Target, a group 1 truncated hemoglobin from Pseudomonadota: MTDKTLYERLGGAYAIATAADYLIDRLHTNATINNLNPKVKDFHSAQYKAGYKFMVTAWCIEATGGPKCYPGRDMFESHKHLSLTDYEFDVTAHEIRNTLYQLGVPPQEISEFMDIIERYRGKVLSRV

Starting antibody Fv: VH: QVQLVQSGAEVKKPGSSVKVSCKASGGTLSNYVVSWVRQAPGQGLEYLGWIFPIFDITKYNEKFKGRVTITADKSTSTAYMELSSLRSEDTAVYYCAREDFPSYTNEIEQYWGQGTMVTVSS VL: DVVMTQSPLSLPVTLGQPASISCRSSQSQGGLLQLLFLYWFQQRPGQSPRRLIYKASERDSGVPDRFSGSGSGTDFTLKISRVEAEDVGVYYCMQFHNDQPTFGQGTKLEIK

Computed backbone of the complex, before any changes:
């Protein structure tokens, strides 16, 4: 009995990189997300997009049980300056879920990934 | 402006190994997936595998698993493909390609090397 | 293993006329994922392959707009609206299932 990691079930590094590429393009052009927080909107400029795609990809690979490759700060440190609210978190999480659904990710893997996202709510909102 | 330059043609005996290099000029390989593809004479294209150097992740076509090793040297912007236990049916042109996907640099272009002919004959 | 089946394998075309190449995948992933992992390549005589289409329908940089890709599910098509002399070569579809890319057999396009 060996369970495949979520990383493996999502198709590995190239598939995750493809999904992150698609997701970040959607997040950067989502008017609702951009209008919620000026600091987030400022980060969604073209000059940061490639670096952001890399960081999200690396985080997703590691968070889903793949190789440890995320070089960035933890979720508390990387988000504390944004003063995010529960509503802002929820809108972003909904976009993530919708992206995975549109990409054809099976429901179980979507649910598992969104559970991972939810576990970071406290840190992302600066609640520890 | 990016060019992938591969090592020269090789003639090998059955049972030996070959290592083909692929060096980027005018760019880098570290942020990109580098793929290896071969084409036997008169035949179609066939993937050998790929490497994602910045994550140190490699994936091989199961047909070649155990015989192919793909590596990269980030300091020299060079990728390598080694195929062992060569057989006559391994005679082919071997290509490297730098994939632009995912787009970490806002470049949307794939680049191919010129190809390296490997001939396996007794 | 996913098998990509192209049709036709040989395509003689009169200069200036349209051409159409079909590609069928043995498996479907559903949703957008199948589209995101579907590519078309061109290989002119004596040259390295060149990507023409990514994400099933997006043209690569520098690819003329006479090339178009379409399809969904397991069935995909590359079209050339008006064939030119420089289009002679072999065309391949390729998909990327579970990090294991596979090519179709190739379609050799020739001018009649």
């Amino acid at each position: 009995m060996t369970d495949k990691t979520l990383y493996e079930r999502l198709g590995g590094a190239y598939a995750i990189a493809t999904a992150a590429d698609y997701l970040i393009d959607r997040l950067h052009t989502n008017a609702t997300i951009n209008n919620l927080n000026p600091k987030v909107k400022d980060f969604h400029s073209a000059q940061y997009k490639a670096g952001y795609k890399f960081m999200v990809t690396a985080w997703c690979i590691e968070a889903t049980g793949g190789p440890k490759c995320y070089p960035g700060r933890d979720m508390f440190e990387s988000h504390k300056h944004l003063s995010l609210t529960d509503y802002e978190f929820d809108v972003t999480a909904h976009e993530i879920r919708n992206t995975l659904y549109q990409l054809g990710v099976p429901p179980q893997e979507i649910s598992e990934f969104m559970d991972i996202i939810e576990r970071y709510r406290g840190k992302v909102l600066s609640r520890v | 402006q990016v060019q992938l330059v591969q090592s020269g043609a090789e003639v090998k005996k059955p049972g030996s190994s070959v290592k083909v290099s692929c060096k980027a000029s005018g760019g880098t390989l570290s942020n990109y997936v580098v793929s290896w593809v071969r084409q036997a004479p008169g035949q179609g294209l066939e993937y050998l595998g790929w490497i994602f150097p910045i994550f140190d992740i490699t994936k091989y076509n199961e047909k070649f698993k155990g015989r192919v090793t793909i590596t990269a040297d980030k300091s020299t912007s060079t990728a390598y493909m080694e195929l062992s236990s060569l057989r006559s049916e391994d005679t082919a042109v071997y290509y490297c390609a730098r994939e632009d996907f995912p787009s970490y640099t806002n470049e949307i272009e794939q680049y191919w090397g010129q190809g390296t002919m490997v001939t396996v004959s007794s | 293993d996913v098998v990509m089946t192209q049709s036709p394998l040989s395509l003689p075309v009169t200069l200036g006329q349209p051409a159409s190449i079909s590609c069928r995948s043995s498996q479907s992933q559903g949703g957008l994922l199948q589209l995101l992992f579907l590519y078309w390549f061109q290989q002119r005589p004596g040259q390295s392959p060149r990507r023409l289409i990514y994400k099933a329908s997006e043209r690569d940089s520098g690819v003329p707009d006479r090339f178009s890709g379409s399809g969904s599910g397991t069935d995909f098509t590359l079209k050339i609206s008006r064939v030119e002399a420089e289009d002679v070569g072999v065309y391949y579809c390729m998909q990327f299932h579970n990090d294991q890319p596979t090519f179709g057999q190739g379609t050799k396009l020739e001018i009649k």

The site centered on two helical stretches of the target, one bearing Ala13, Tyr14, Ala17 and Thr18, the other Phe54, Thr57 and Ala58, with loops at the rim. Binder residues carry H: (heavy chain) or L: (light chain), numbered sequentially along each chain; target residues have no prefix. All structures and outcomes here were computed, and none came from an experiment.

## Trial 1: L:Gln29

L:Gln29→Thr changed a CDR-L1 residue with no stable target contact. The modelled interface was essentially unchanged. Threonine made no lasting contact either, and the start remained the working design.

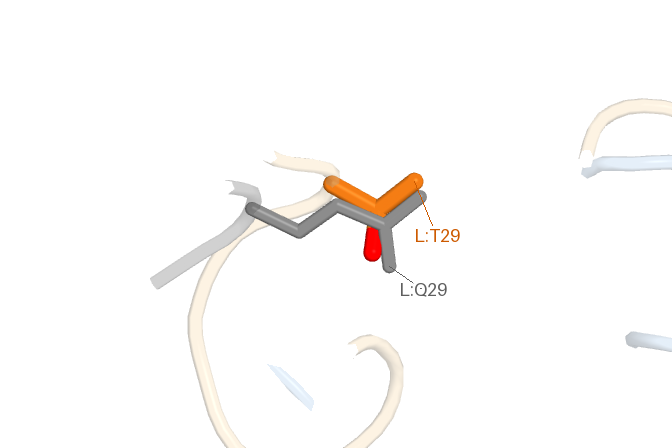
L:Gln29→Thr, with the old side chain gray and the new orange; target residues, blue in close-ups, were too distant to draw. Only one of the repeated predictions is pictured each time, with dashes for its possible hydrogen bonds; a bond that most other predictions lack is treated as absent in the text.

## Trial 2: H:Asp56, H:Phe101, H:Pro102, L:Leu32

This trial combined H:Asp56→Gly, H:Phe101→Val, H:Pro102→Leu and L:Leu32→Ile. H:Asp56 had no steady partner, H:Phe101 lay against Tyr14, Thr18 and Asp21, H:Pro102 met Ala17, and L:Leu32 grazed Leu103 and Gly104.

The modelled interface held level, and the set was dropped. H:Val101 touched Tyr14 and Ala17, while H:Leu102 reached Ala17, Asp21 and Lys53. Hydrogen bonds to Tyr14 and Asp21 appeared nearby, but H:Tyr104 left Lys53 and Phe54, so gains and losses may have cancelled.

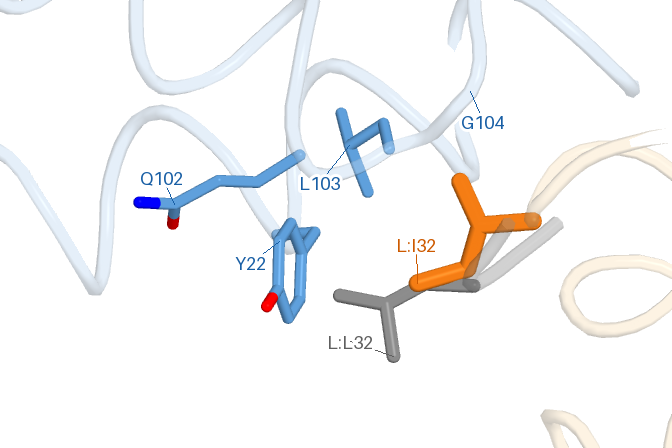
L:Leu32→Ile beside target Tyr22, Leu103 and Gly104.

## Trial 3: H:Gln110, L:Gln29

H:Gln110→Ser and L:Gln29→Leu replaced two glutamines without steady contacts. No appreciable change in the modelled interface followed. Neither replacement engaged the target, and neither was kept.

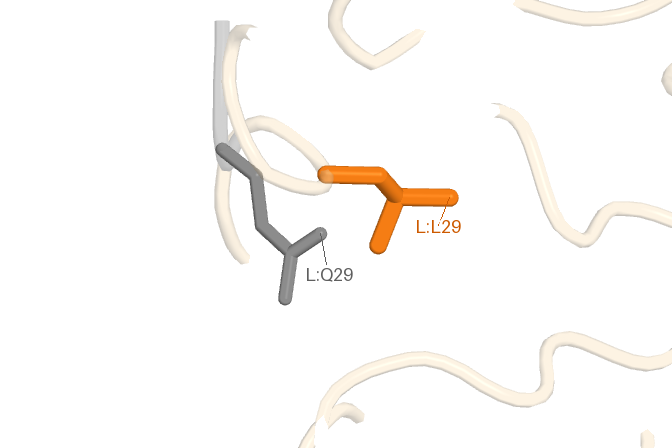
L:Gln29→Leu, with no target residue in range.

## Trial 4: H:Asn106

H:Asn106→Asp put a charge on a CDR-H3 position with no regular partner. The modelled interface stayed about the same. The aspartate also found no partner and was not retained.

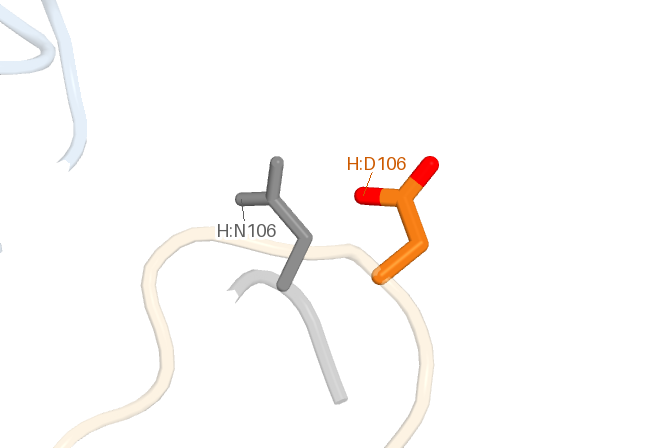
H:Asn106→Asp, with no target residue near enough to draw.

## Trial 5: H:Ile54, L:Leu32, L:Phe37, L:Asp99

H:Ile54→Leu, L:Leu32→Pro, L:Phe37→Arg and L:Asp99→Tyr came together. H:Ile54 had touched Phe54, L:Leu32 had skimmed Leu103 and Gly104, L:Phe37 had covered Ala15 and Thr18, and L:Asp99 had met Gly12.

The modelled interface deteriorated sharply, leaving no reliable pose. A charge on a largely nonpolar patch, or a bulky ring against Gly12, could have been responsible, but the mutations were not separated.

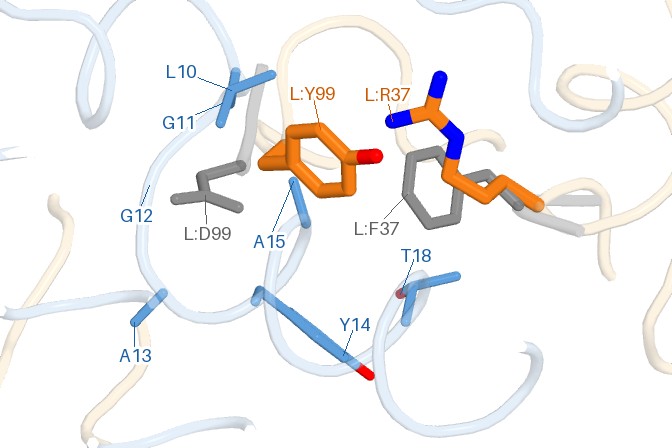
L:Asp99→Tyr and L:Phe37→Arg with target Gly12, Tyr14, Ala15 and Thr18.

## Trial 6: H:Ile57, H:Tyr104

H:Ile57→Leu altered a contact with Ala13 and Pro67, and H:Tyr104→His one with Lys53 and Phe54. The modelled interface improved, and both entered the working design.

H:Leu57 kept only Pro67, while H:His104 lay against Tyr22 and hydrogen-bonded through its backbone to Asp21. That bond may have helped, though this trial alone could not divide the credit.

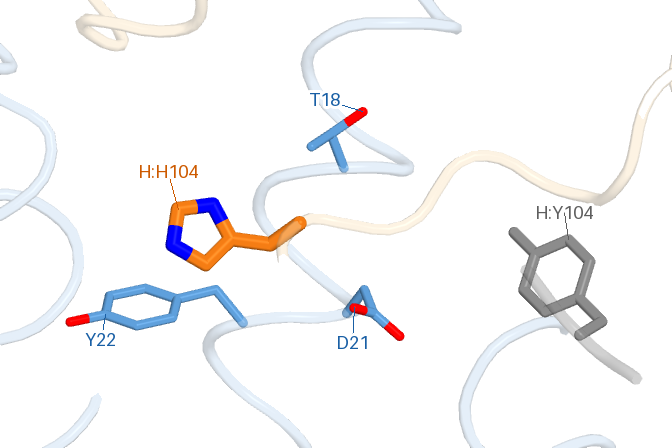
H:Tyr104→His with target Thr18, Asp21 and Tyr22.

## Trial 7: L:Gly30

L:Gly30→Arg added a long side chain where CDR-L1 had no stable contact. This improved the modelled interface and was carried forward. The arginine hydrogen-bonded to the backbone of Arg9 and rested on Gly104 and Pro106. Its reach probably outweighed the contacts lost by L:Leu32 and L:Leu33.

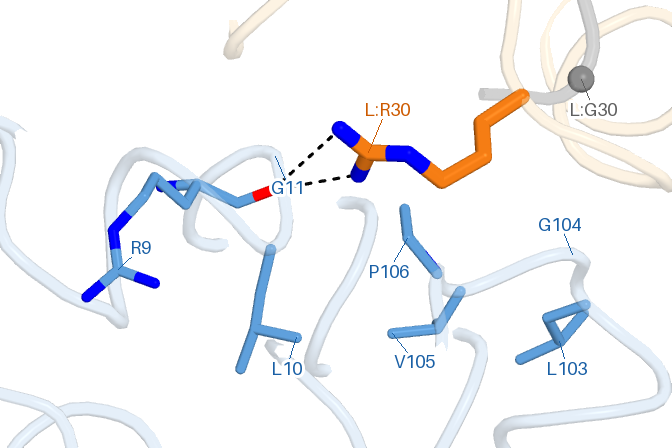
L:Gly30→Arg with target Arg9, Gly104 and Pro106.

## Trial 8: H:Phe101

H:Phe101→Val, now alone, replaced a ring contacting Tyr14, Ala17 and Thr57. The modelled interface deteriorated. Valine made only a backbone hydrogen bond to Tyr14, and H:His104 traded Asp21 and Tyr22 for Phe54. Lost bulk was a likely cause, perhaps offset in trial 2 by the neighboring leucine.

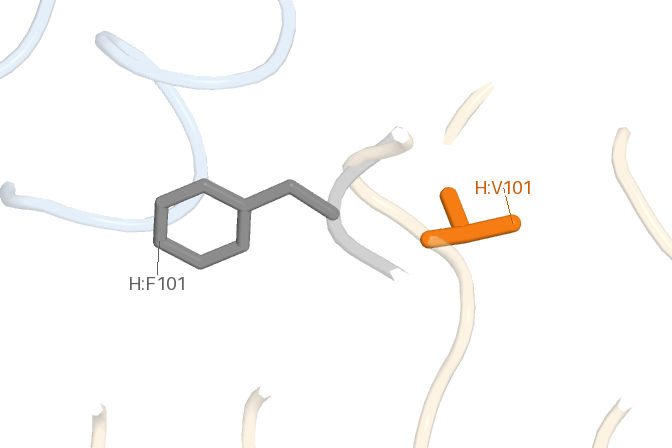
H:Phe101→Val, with no target residue close enough to show.

## Trial 9: H:Leu57

H:Leu57→Ile restored the starting residue at a contact with Pro67. The modelled interface deteriorated, so leucine stayed. Both isomers touched Pro67, and the contacts did not explain the preference.

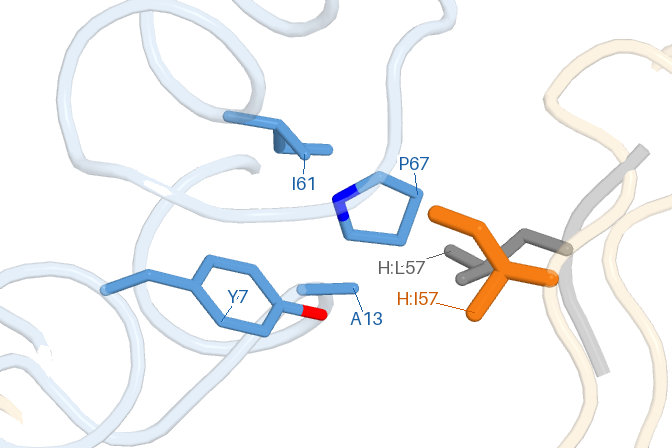
H:Leu57→Ile with target Tyr7, Ala13, Ile61 and Pro67.

## Trial 10: L:Arg30, L:Leu33, L:Phe37, L:Asp99

The mutations were L:Arg30→Ser, L:Leu33→Ile, L:Phe37→Val and L:Asp99→Tyr. L:Arg30 had held Arg9, Gly104 and Pro106, L:Leu33 had touched Thr18, and L:Phe37 had covered Tyr14, Ala15 and Thr18. L:Asp99 had hydrogen-bonded to Tyr7 and the backbone of Ala13 and Tyr14.

A large deterioration of the modelled interface followed, with no dependable pose. Aspartate suits the exposed backbone amides at a helix's start, making its loss a plausible cause. As in trial 5, however, L:Phe37 and other residues changed too.

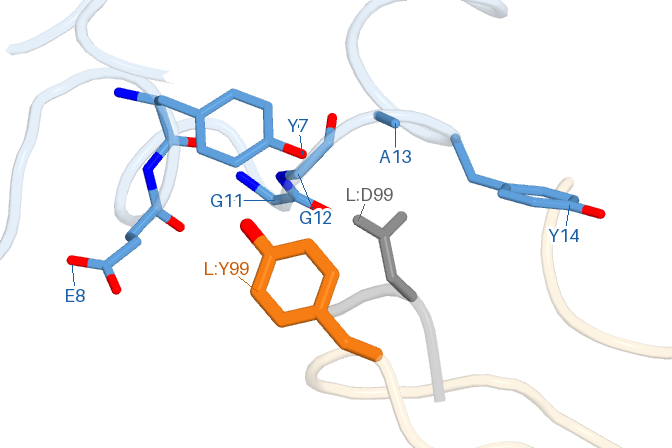
L:Asp99→Tyr laid onto the earlier pose, with target Tyr7, Gly12, Ala13 and Tyr14.

## Trial 11: H:Val33, H:His104, L:Leu32, L:Phe96

H:Val33→Ala and L:Phe96→Leu shrank two residues touching Tyr14. Alongside came H:His104→Tyr, at a contact with Asp21, Tyr22 and Asp25, and L:Leu32→Ile, at one with Leu103.

The modelled interface improved, and all four joined the working design. H:Ala33 only brushed Tyr14, L:Leu96 and L:Ile32 kept their partners, and H:Tyr104 returned to Phe54. Smaller neighbors may have accommodated Tyr14 better, but no mutation was isolated.

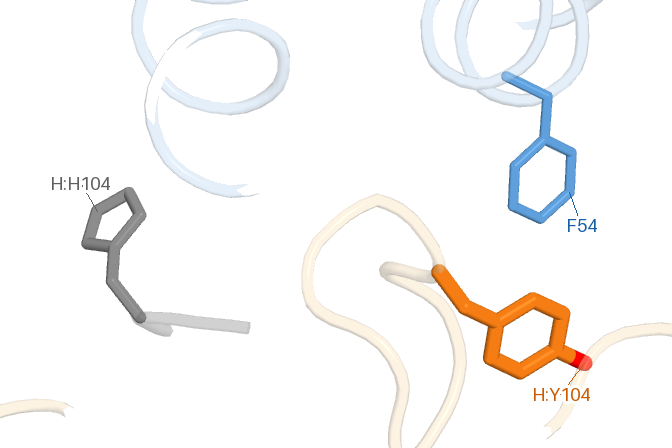
H:His104→Tyr with target Phe54.

## Trial 12: H:Thr105

H:Thr105→Glu replaced a residue in marginal contact with Asp21. It made little difference to the modelled interface and was not kept. Glutamate reached Ala50, apparently to no net benefit.

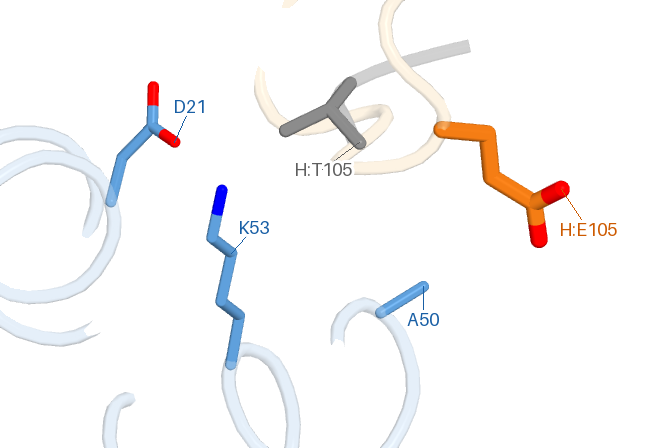
H:Thr105→Glu with target Asp21, Ala50 and Lys53.

## Trial 13: H:Phe101, L:Leu96

H:Phe101→Pro replaced the ring on Ala13, Tyr14 and Ala17, while L:Leu96→Tyr enlarged another neighbor of Tyr14. The modelled interface deteriorated severely, and the binder could not be placed with confidence. Proline may have distorted CDR-H3, or tyrosine may have crowded Tyr14.

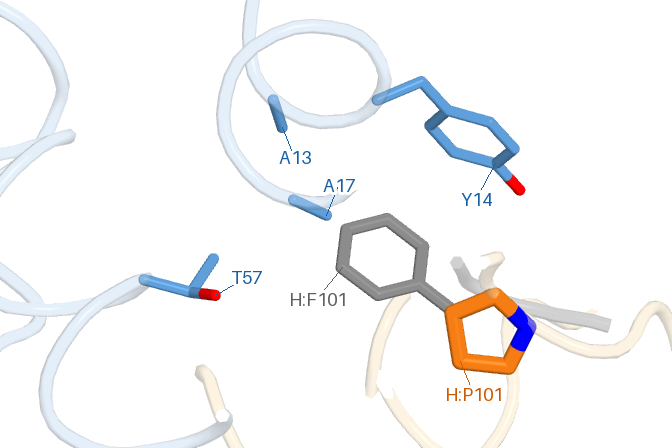
H:Phe101→Pro with target Ala13, Tyr14, Ala17 and Thr57.

## Trial 14: H:Phe55, H:Pro102, L:Leu33, L:Leu96

This trial joined H:Phe55→Val, H:Pro102→Tyr, L:Leu33→Met and L:Leu96→Met. H:Phe55 had spanned Phe54, Thr57, Ala58 and Cys69, and H:Pro102 had sat on Tyr14, Ala17 and Thr18. L:Leu33 had grazed Ala15, Thr18 and Leu103, and L:Leu96 had met Tyr14.

Together they made the modelled interface deteriorate. H:Val55 reached only Cys69 and Pro71, while H:Tyr102 left Tyr14 and hydrogen-bonded to Thr57 and the Lys53 backbone. L:Met33 touched Ala15, and L:Met96 kept Tyr14. The new bonds seemingly did not repay the lost nonpolar packing.

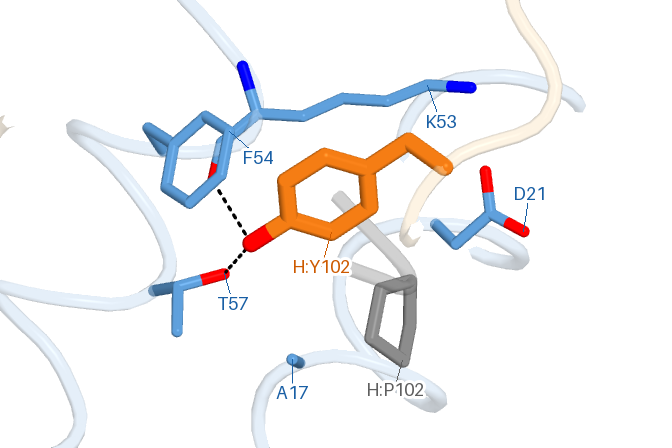
H:Pro102→Tyr with target Ala17, Asp21, Lys53, Phe54 and Thr57.

## Trial 15: H:Pro102

H:Pro102→Thr changed only the proline on Tyr14, Ala17 and Thr18. The modelled interface deteriorated. Threonine lost all three contacts and scarcely reached Phe54, suggesting that this helix face preferred a compact nonpolar residue.

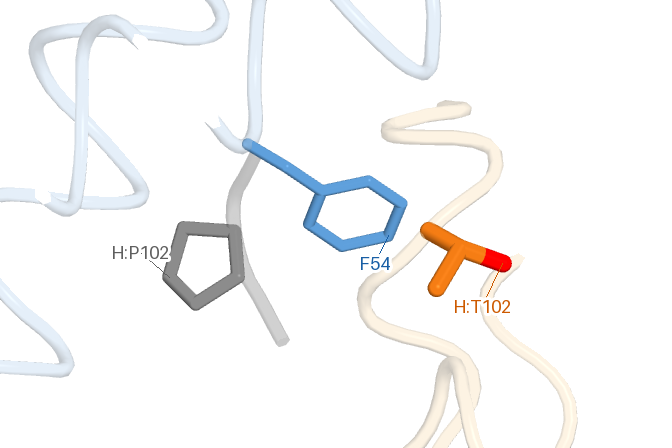
H:Pro102→Thr with target Phe54.

## Trial 16: H:Asp100, L:Arg30

H:Asp100→Val replaced a residue grazing Tyr14, and L:Arg30→Gly removed the side chain on Pro106. With this pair, the modelled interface deteriorated. H:Val100 had no stable contact, and L:Gly30 only brushed Leu103. Trial 7 suggested that losing arginine mattered, though the valine may have contributed.

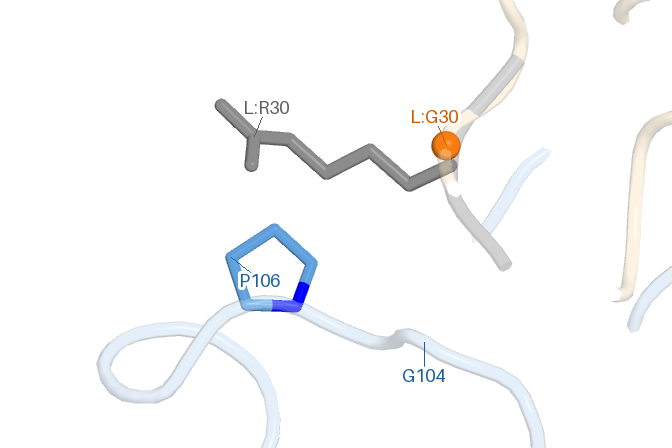
L:Arg30→Gly with target Gly104 and Pro106.

## The resulting design

The best design overall came from trial 11: VH: QVQLVQSGAEVKKPGSSVKVSCKASGGTLSNYAVSWVRQAPGQGLEYLGWIFPIFDLTKYNEKFKGRVTITADKSTSTAYMELSSLRSEDTAVYYCAREDFPSYTNEIEQYWGQGTMVTVSS VL: DVVMTQSPLSLPVTLGQPASISCRSSQSQRGILQLLFLYWFQQRPGQSPRRLIYKASERDSGVPDRFSGSGSGTDFTLKISRVEAEDVGVYYCMQLHNDQPTFGQGTKLEIK

It differed from the start by H:Val33→Ala, H:Ile57→Leu, L:Gly30→Arg, L:Leu32→Ile and L:Phe96→Leu. Its modelled interface was greatly improved over the start and was predicted with moderate confidence.

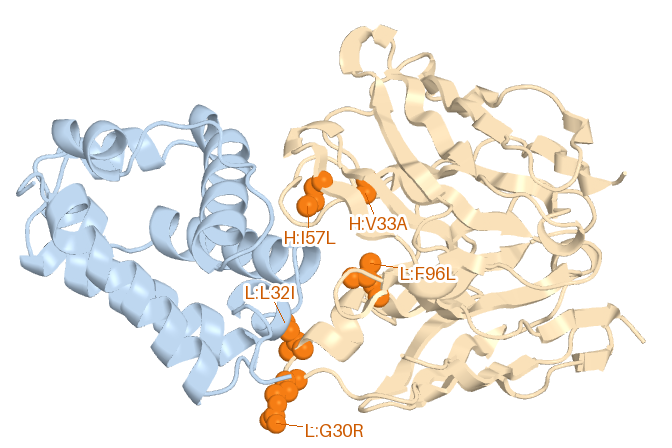
The final complex, with the target pale blue, the binder pale orange and side chains differing from the start as orange spheres.

## What the predictions favored

The predictions favored nonpolar packing around target Tyr14, supplied by H:Trp50, H:Phe101, H:Pro102, L:Phe37 and L:Leu96. Beside them, L:Asp99 hydrogen-bonded to Tyr7 and the helix backbone. On the second helix, the aromatic H:Phe55 and H:Tyr104 met Phe54, and H:Ser103 hydrogen-bonded to Thr57.

Single mutations gave the firmest evidence: a large ring at H:101, proline over threonine at H:102, leucine over isoleucine at H:57 against Pro67, and a long arginine at L:30 reaching Pro106.

The predictions argued against shrinking H:Phe101 alone or making H:Pro102 polar. Shrinking H:Phe55, replacing L:Phe37 and putting tyrosine at L:96 or L:99 also looked unfavorable, though only combinations tested them. Mutations that left a position out of contact, as at L:29, H:106 and H:110, brought no predicted gain.